Student: How can a binder grip a surface where charged side chains and exposed backbone sit among hydrophobic groups? My target is a Peptidase S24/S26A/S26B/S26C domain-containing protein from Sphingomonadaceae.

Target sequence: MAFEQDAPKPSARELTVSATAENSVALRQVDLSYSMGPGANIDDYVEEGTLDFDASLLSRITRSPADRVFVASGAGDSMFPTMLDNDLVIVDTMQRTLNMQDRIWAISLYGAGAIKRLRAIGPDKVLVISDNKDVENQEVSAEDIYLLGRVVWLGRRL

Starting 84-residue minibinder, our first baseline: SNEELKKILSILYAIRKELMKQLKALNAEEVKVVYKKQEAEENGDKKEAEKYEKMDEIIEAKQKVVLVAWYITNDLIQKVKSML

Co-folded model of the target and the binder:
């Protein structure tokens, strides 16, 4: 789905003061490996900075505003070959519903942030899937997972 | 005063915690519904699968309302913190 949203334009002075490129937005970049508390919301995680991203491309990726998405890296190899260690992902925090099987989510599980594929496998059970076949999947109670958002984009430097 | 702002902040934290609790309850309910939908699809019961699809749509509408309220509350928390 591609959708371009025309946000209300700031005054010419405000556009000049913006630190981003003219069609760019600054996205929060978050380190999911460090949480300051239970990790139940994105503000519990260490912010590594911002990434300037093309606003037009973002509007094709998600309908959510830029301040409701964040960037994370694919740390480690648990989602290999789907994600590589230095891949970047955009997480849409307005999508926090486990409404589709086998999608990739940013989650918090027992206070630890991770990027995993999820599948409902019982009325109260979720399978936390690592796409790397050398990494064991986890069966967890549905009430133990905090969904931080859905992974909606993957960028890879070659 | 800073004492009044800290009391307001305490109330906002309690509201945010309650909203997260509600979201988690809705997510847990959705896991059950999504599983039942999958089970119905595997059994070829299209009518039962459609029933659970519609139940999930209602849950999603509720989740959206709770999530919006959570963000409003969280934005207020950040605002009050900046005043301290």
């Amino acid at each position: 789905m591609a959708f371009e949203q025309d946000a209300p334009k700031p005054s010419a002075r405000e556009l000049t003061v913006s630190a981003t490129a003219e069609n760019s937005v600054a996205l929060r970049q978050v380190d999911l490996s460090y949480s300051m508390g239970p990790g139940a919301n994105i503000d519990d995680y260490v912010e590594e900075g911002t990434l300037d991203f093309d606003a037009s491309l973002l509007s094709r990726i998600t309908r959510s505003p830029a301040d409701r998405v964040f960037v994370a890296s694919g740390a480690g190899d648990s989602m290999f070959p789907t994600m590589l260690d230095n891949d970047l992902v955009i997480v849409d925090t307005m999508q926090r519903t486990l409404n589709m099987q086998d999608r990739i989510w940013a989650i918090s599980l027992y206070g630890a942030g991770a990027i995993k594929r999820l599948r409902a496998i019982g009325p109260d059970k979720v399978l936390v899937i690592s796409d790397n076949k050398d990494v064991e999947n986890q069966e967890v109670s549905a009430e133990d997972i905090y969904l931080l958002g859905r992974v909606v984009w993957l960028g890879r430097r070659l | 005063s800073n004492e009044e702002l800290k009391k307001i902040l305490s109330i906002l934290y309690a509201i945010r915690k309650e909203l997260m609790k509600q979201l988690k309850a809705l997510n847990a309910e959705e896991v059950k519904v999504v599983y039942k939908k999958q089970e119905a699809e595997e059994n070829g019961d299209k009518k039962e699968a459609e029933k659970y699809e519609k139940m999930d749509e209602i849950i999603e509408a509720k989740q959206k309302v709770v999530l919006v309220a959570w963000y409003i509350t969280n934005d207020l928390i950040q605002k009050v913190k900046s005043m301290l």

Tutor: It has to cover nonpolar surface while leaving polar groups a partner or access to water. This binder presents two helices to the site. All structures and binding changes here are computed, with no confirmation by measurement.

Student: Would ordering Y71Q/D75E give me a better binder?

Tutor: No, a worse one is predicted. In helix 2, glutamine keeps tyrosine's contact with target R68 but loses target M94 and the hydrogen bond to target T93. E75 preserves the salt bridge to target R68. Neither substitution can be blamed alone.

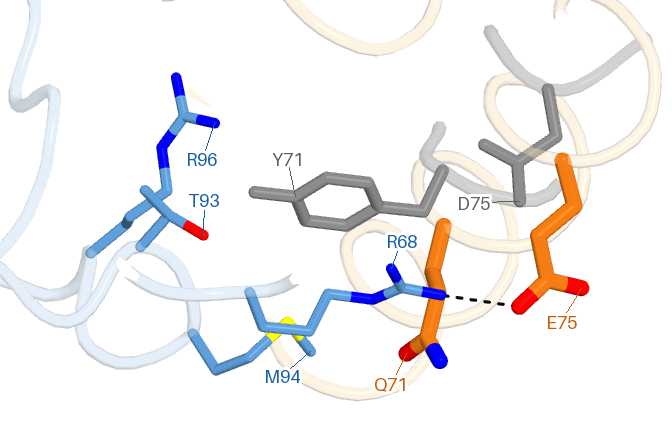
Y71Q/D75E near target R68, T93 and M94, with old side chains gray, new ones orange and target residues blue. Dashes in these pictures mark polar contacts in a single prediction; the description keeps to bonds found in a majority of the models.

Student: I only have budget for candidates that improve binding. Does L67K qualify?

Tutor: It doesn't; predicted binding falls sharply, and no reliable binding mode emerges. This helix 2 leucine rests against target M94 and R96. Lysine probably brings an unwelcome charge into nonpolar packing beside an arginine.

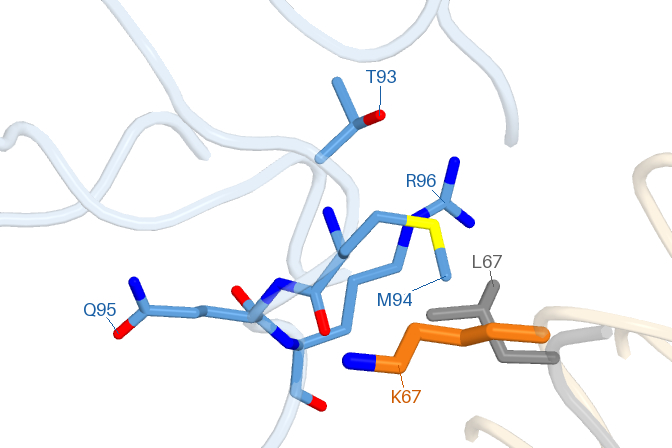
L67K laid onto the baseline pose, near target M94 and R96.

Student: Is R16H an improvement over the baseline?

Tutor: No, it's predicted to be on par. Arginine and histidine alike only graze target N41 from helix 1, so little seems at stake in this pose. R16 stays.

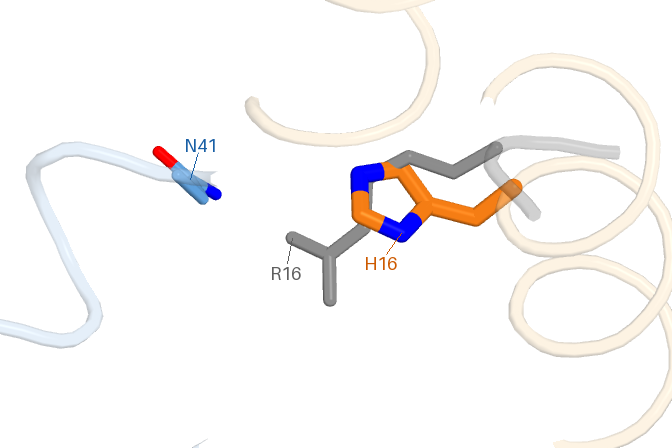
R16H beside target N41.

Student: Does V34H/Y35I disrupt association with the target?

Tutor: Yes, severely in the prediction, which finds no dependable placement. In helix 1, V34 meets target N99 and Q101, while Y35 lies along target A120 through P123. Histidine may crowd its spot, or isoleucine may cover less than the ring; the pair leaves that open.

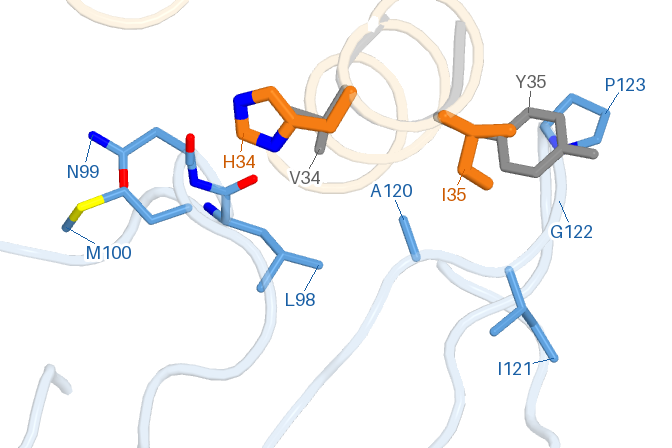
V34H/Y35I laid onto the baseline pose, near target N99 and A120 through P123.

Student: Would V31Q buy me a better binder?

Tutor: No, a far worse one is expected. Valine in helix 1 nestles against target V126 and A142. Glutamine instead hydrogen bonds to the backbone of target G122 and K125, the pose shifts, and binder E30 loses target T97 and L98. The new bonds apparently cannot repay the lost hydrophobic fit.

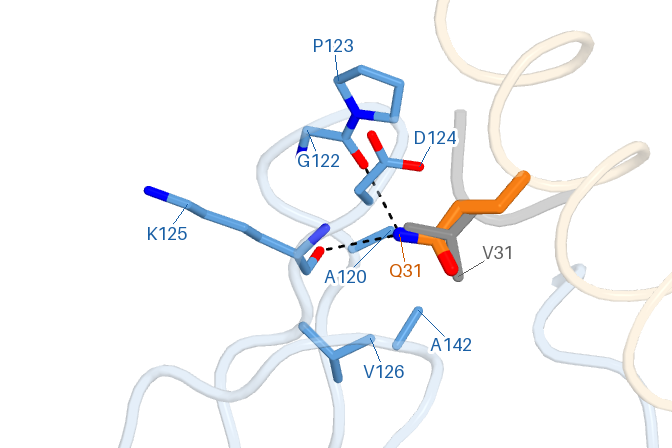
V31Q among target G122, K125, V126 and A142.

Student: Does Y71G qualify for my budget?

Tutor: It qualifies; predicted binding goes up. Glycine gives up tyrosine's contacts with target M94 and T93 and only brushes target R68. Binder W70 now reaches target T93, so removing bulk may let the helix settle. Binder R16 gains a salt bridge to target D43, but that also appears with Y71Q/D75E, so it cannot be the whole explanation. Y71G joins the baseline.

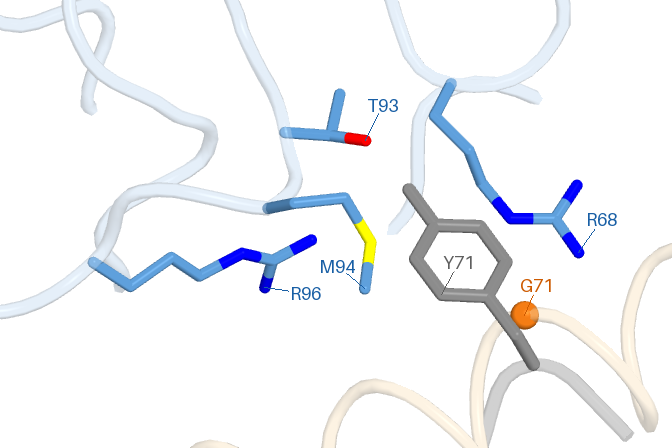
Y71G near target R68, T93 and M94.

Student: Does L23M/I72E improve on that baseline?

Tutor: Yes, an improvement is predicted. In helix 1, flexible methionine settles against target R96, which leucine only skims. E72 in helix 2, like isoleucine, hardly meets target R68, though its charge is complementary. Either could contribute, and both carry forward.

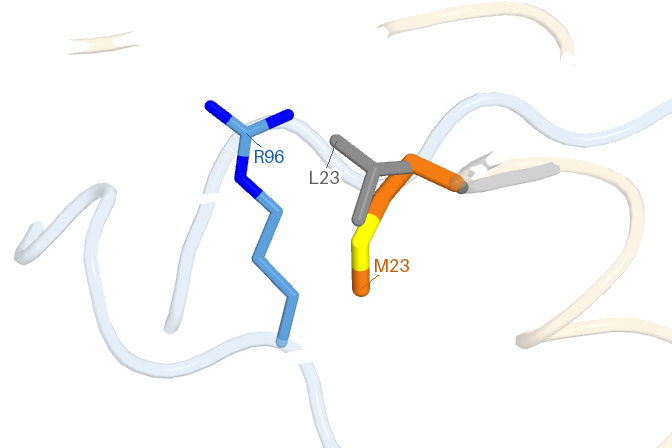
L23M beside target R96.

Student: Does E30M disrupt association?

Tutor: No, association is predicted to strengthen. This helix 1 glutamate contacts target T97 and L98, hydrogen bonding to the latter's backbone. Methionine lies against target T97 and N99, while binder N27 takes up bonding to that backbone and binder V31 gains target L98. Shedding a charge while retaining a backbone partner plausibly helps. E30M enters the baseline.

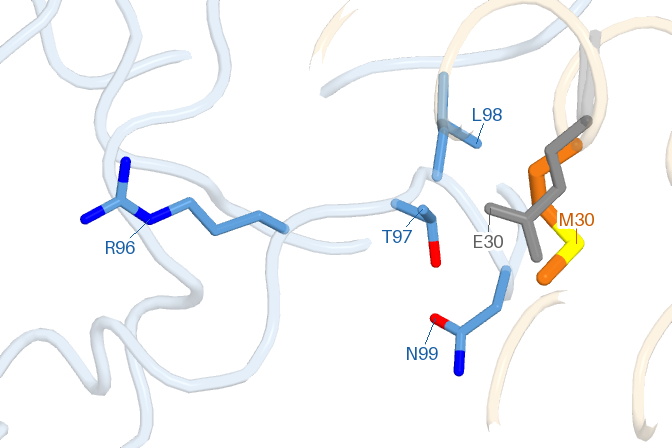
E30M beside target T97, L98 and N99.

Student: Would ordering N27D get me a better binder?

Tutor: No, a worse one, by prediction. Asparagine in helix 1 touches target T97 and L147 and hydrogen bonds to the target L98 backbone. Aspartate trades these for a salt bridge with target R96. Its inability to donate a side-chain hydrogen bond may be the cost.

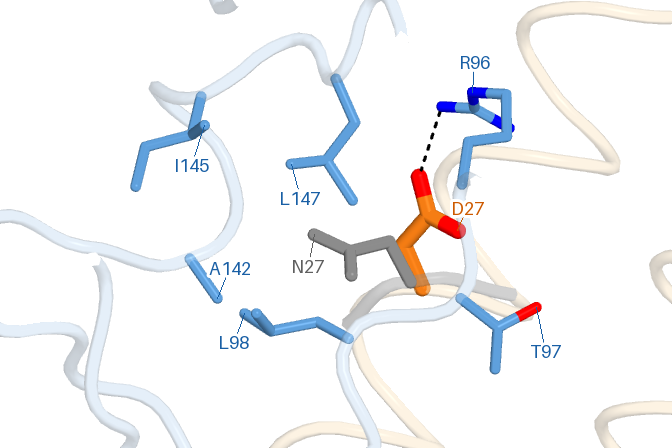
N27D near target R96, T97, L98 and L147.

Student: Is N27D/W70D worth my budget?

Tutor: It isn't; computed binding goes down. D27 again loses the backbone bond, and now scarcely reaches target R96. In helix 2, tryptophan hydrogen bonds to target N41 and covers target T93 and R96, whereas aspartate just grazes N41. Since N27D already fares worse alone, W70D's share is unclear.

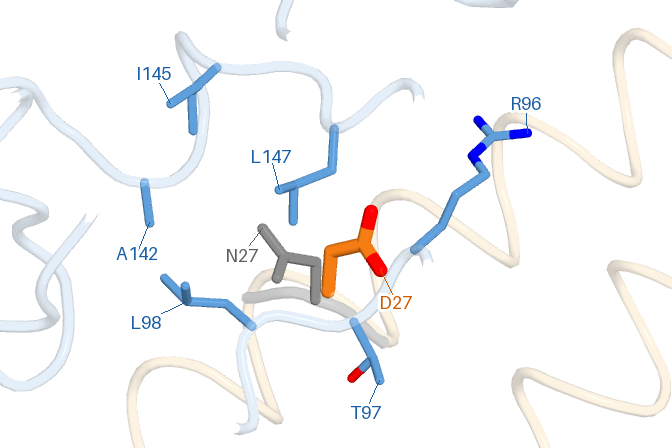
N27D from the paired candidate, near target R96, L98 and L147.

Student: Is M30W an improvement over the baseline?

Tutor: No, it's a large predicted step backward. Tryptophan leaves target T97 and spreads across target L98 through Q101, while binder N27 loses target L147 and binder V31 loses target L98. The rigid ring seems to displace neighbors that slender methionine accommodates.

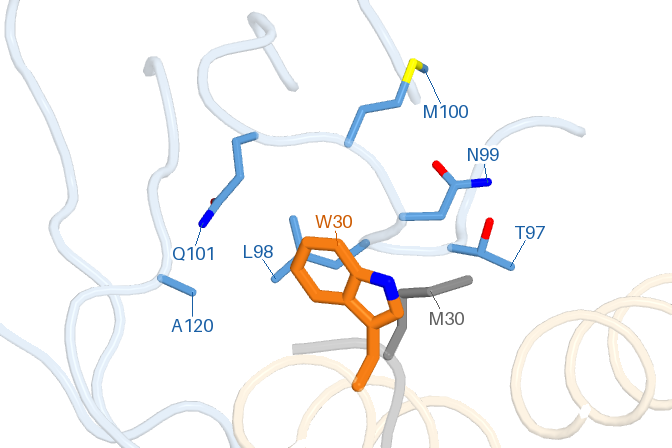
M30W beside target T97 through Q101.

Student: Does L67K disrupt association on the present baseline?

Tutor: Yes, predicted association suffers badly, again without a trustworthy pose. Leucine still sits against target M94 and R96, and the intervening substitutions seem to make a positive charge no more welcome there.

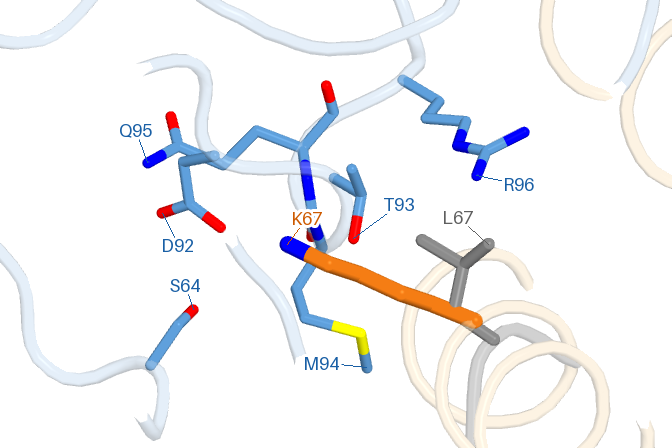
L67K laid onto the current baseline pose, near target M94 and R96.

Student: Would ordering A28K/D56S give me a better binder?

Tutor: No, an equivalent one is expected. Alanine in helix 1 hardly reaches the target, while lysine contacts target A142 and forms a salt bridge with target E143. In helix 2, serine loses aspartate's faint contact with target N99. Water may compete with the new bridge, or the substitutions may offset each other. Neither is kept.

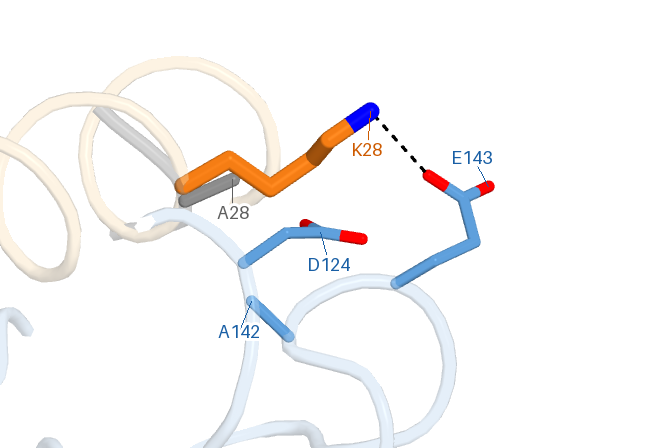
A28K near target A142 and E143.

Student: Does Y35L/E72D make the budget?

Tutor: It doesn't; predicted binding drops steeply. Leucine retains target A120 through G122 but loses P123, and binder V31 loses target L98 and V126. D72 gains a salt bridge with target R68. Losing ring-against-proline packing is a plausible cause, though Y35 is never changed alone.

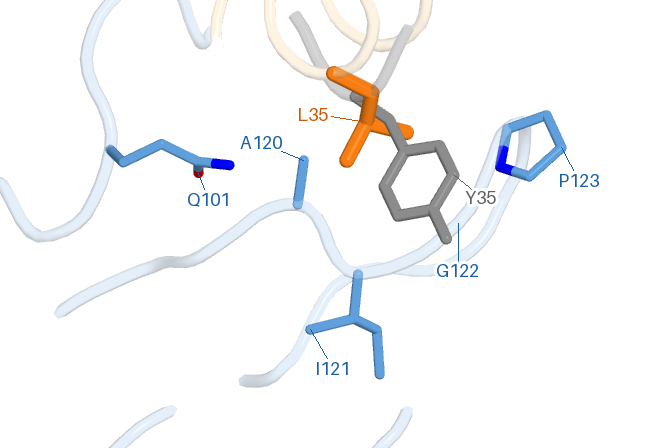
Y35L beside target A120 through P123.

Student: Is L67Y an improvement?

Tutor: No, it's modelled as a big step backward. Tyrosine keeps target M94 and R96, adding target R68 and a hydrogen bond to target T93. However, binder R16 loses target N41 and D43, and binder M23 loses target R96. Together with lysine's result, this suggests a spot suited to compact, nonpolar side chains.

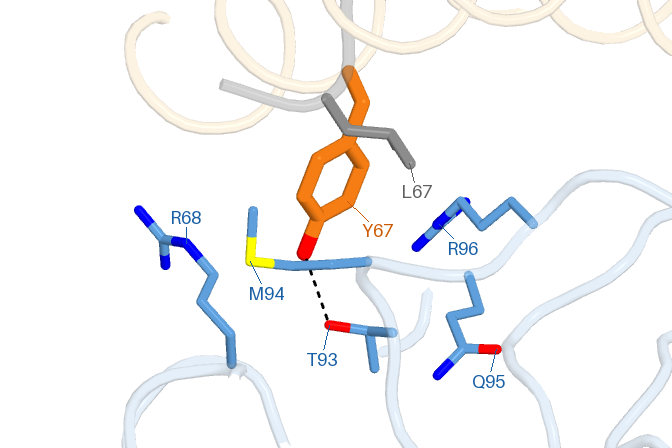
L67Y among target R68, T93, M94 and R96.

Student: Does Q63M disrupt association?

Tutor: No, predicted association is essentially unaffected. Methionine in helix 2 keeps glutamine's packing against target R96 and T97 but loses its hydrogen bonds to them. Binder E60 gains a bond to target T97, perhaps compensating. Q63 stays.

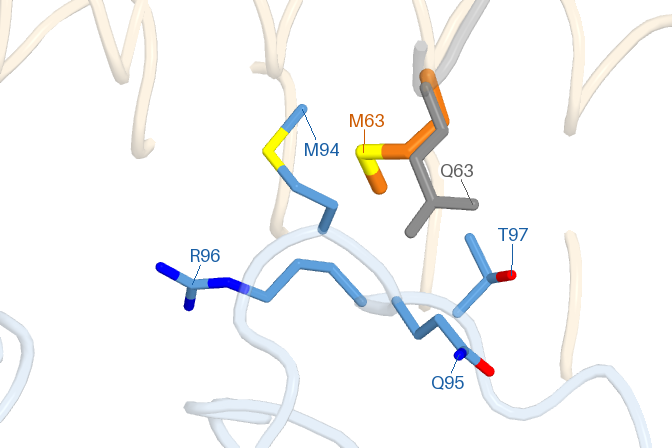
Q63M beside target R96 and T97.

Student: Would N27L give me a better binder?

Tutor: No, a worse one is predicted. Leucine contacts target L98 and L147 but cannot hydrogen bond to the L98 backbone. Aspartate loses that bond too, which suggests asparagine's amide matters here.

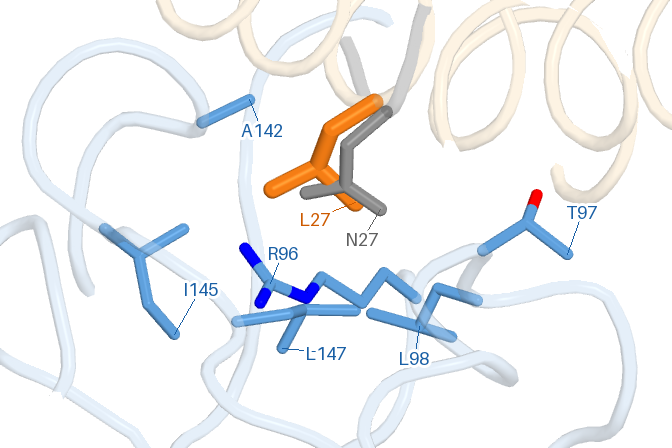
N27L near target T97, L98 and L147.

Student: Which design comes out best overall?

Tutor: The one carrying L23M/E30M/Y71G/I72E, predicted to bind far better than the start, with a confidently modelled interface.

Its sequence: SNEELKKILSILYAIRKELMKQMKALNAEMVKVVYKKQEAEENGDKKEAEKYEKMDEIIEAKQKVVLVAWGETNDLIQKVKSML

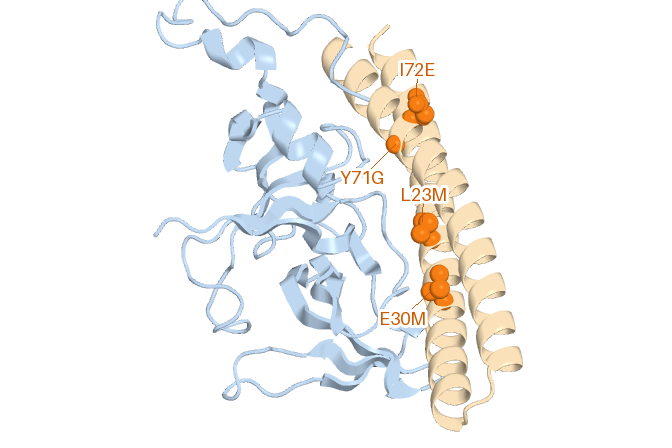
The final complex, with the target pale blue, the binder pale orange and side chains differing from the start as orange spheres.

Student: So what does this target want from a binder?

Tutor: The predictions favor compact hydrophobic side chains at binder V31, against target L98, V126 and A142, and at binder L67, against target M94 and R96. They favor an amide at binder 27 for the target L98 backbone, flexible methionine at binder 30, and glycine over tyrosine at binder 71.

On evidence from pairs only, keep binder V34, the Y35 ring along target A120 through P123, and M23 with E72. Binder R16 and D75 supply modelled salt bridges to target D43 and R68, while binder 63 tolerates glutamine or methionine.

Avoid lysine at binder 67, glutamine at 31, large rings at 30 or 67, and aspartate or leucine at 27. In these predictions, an extra salt bridge or hydrogen bond does not make up for disturbing the fit around it.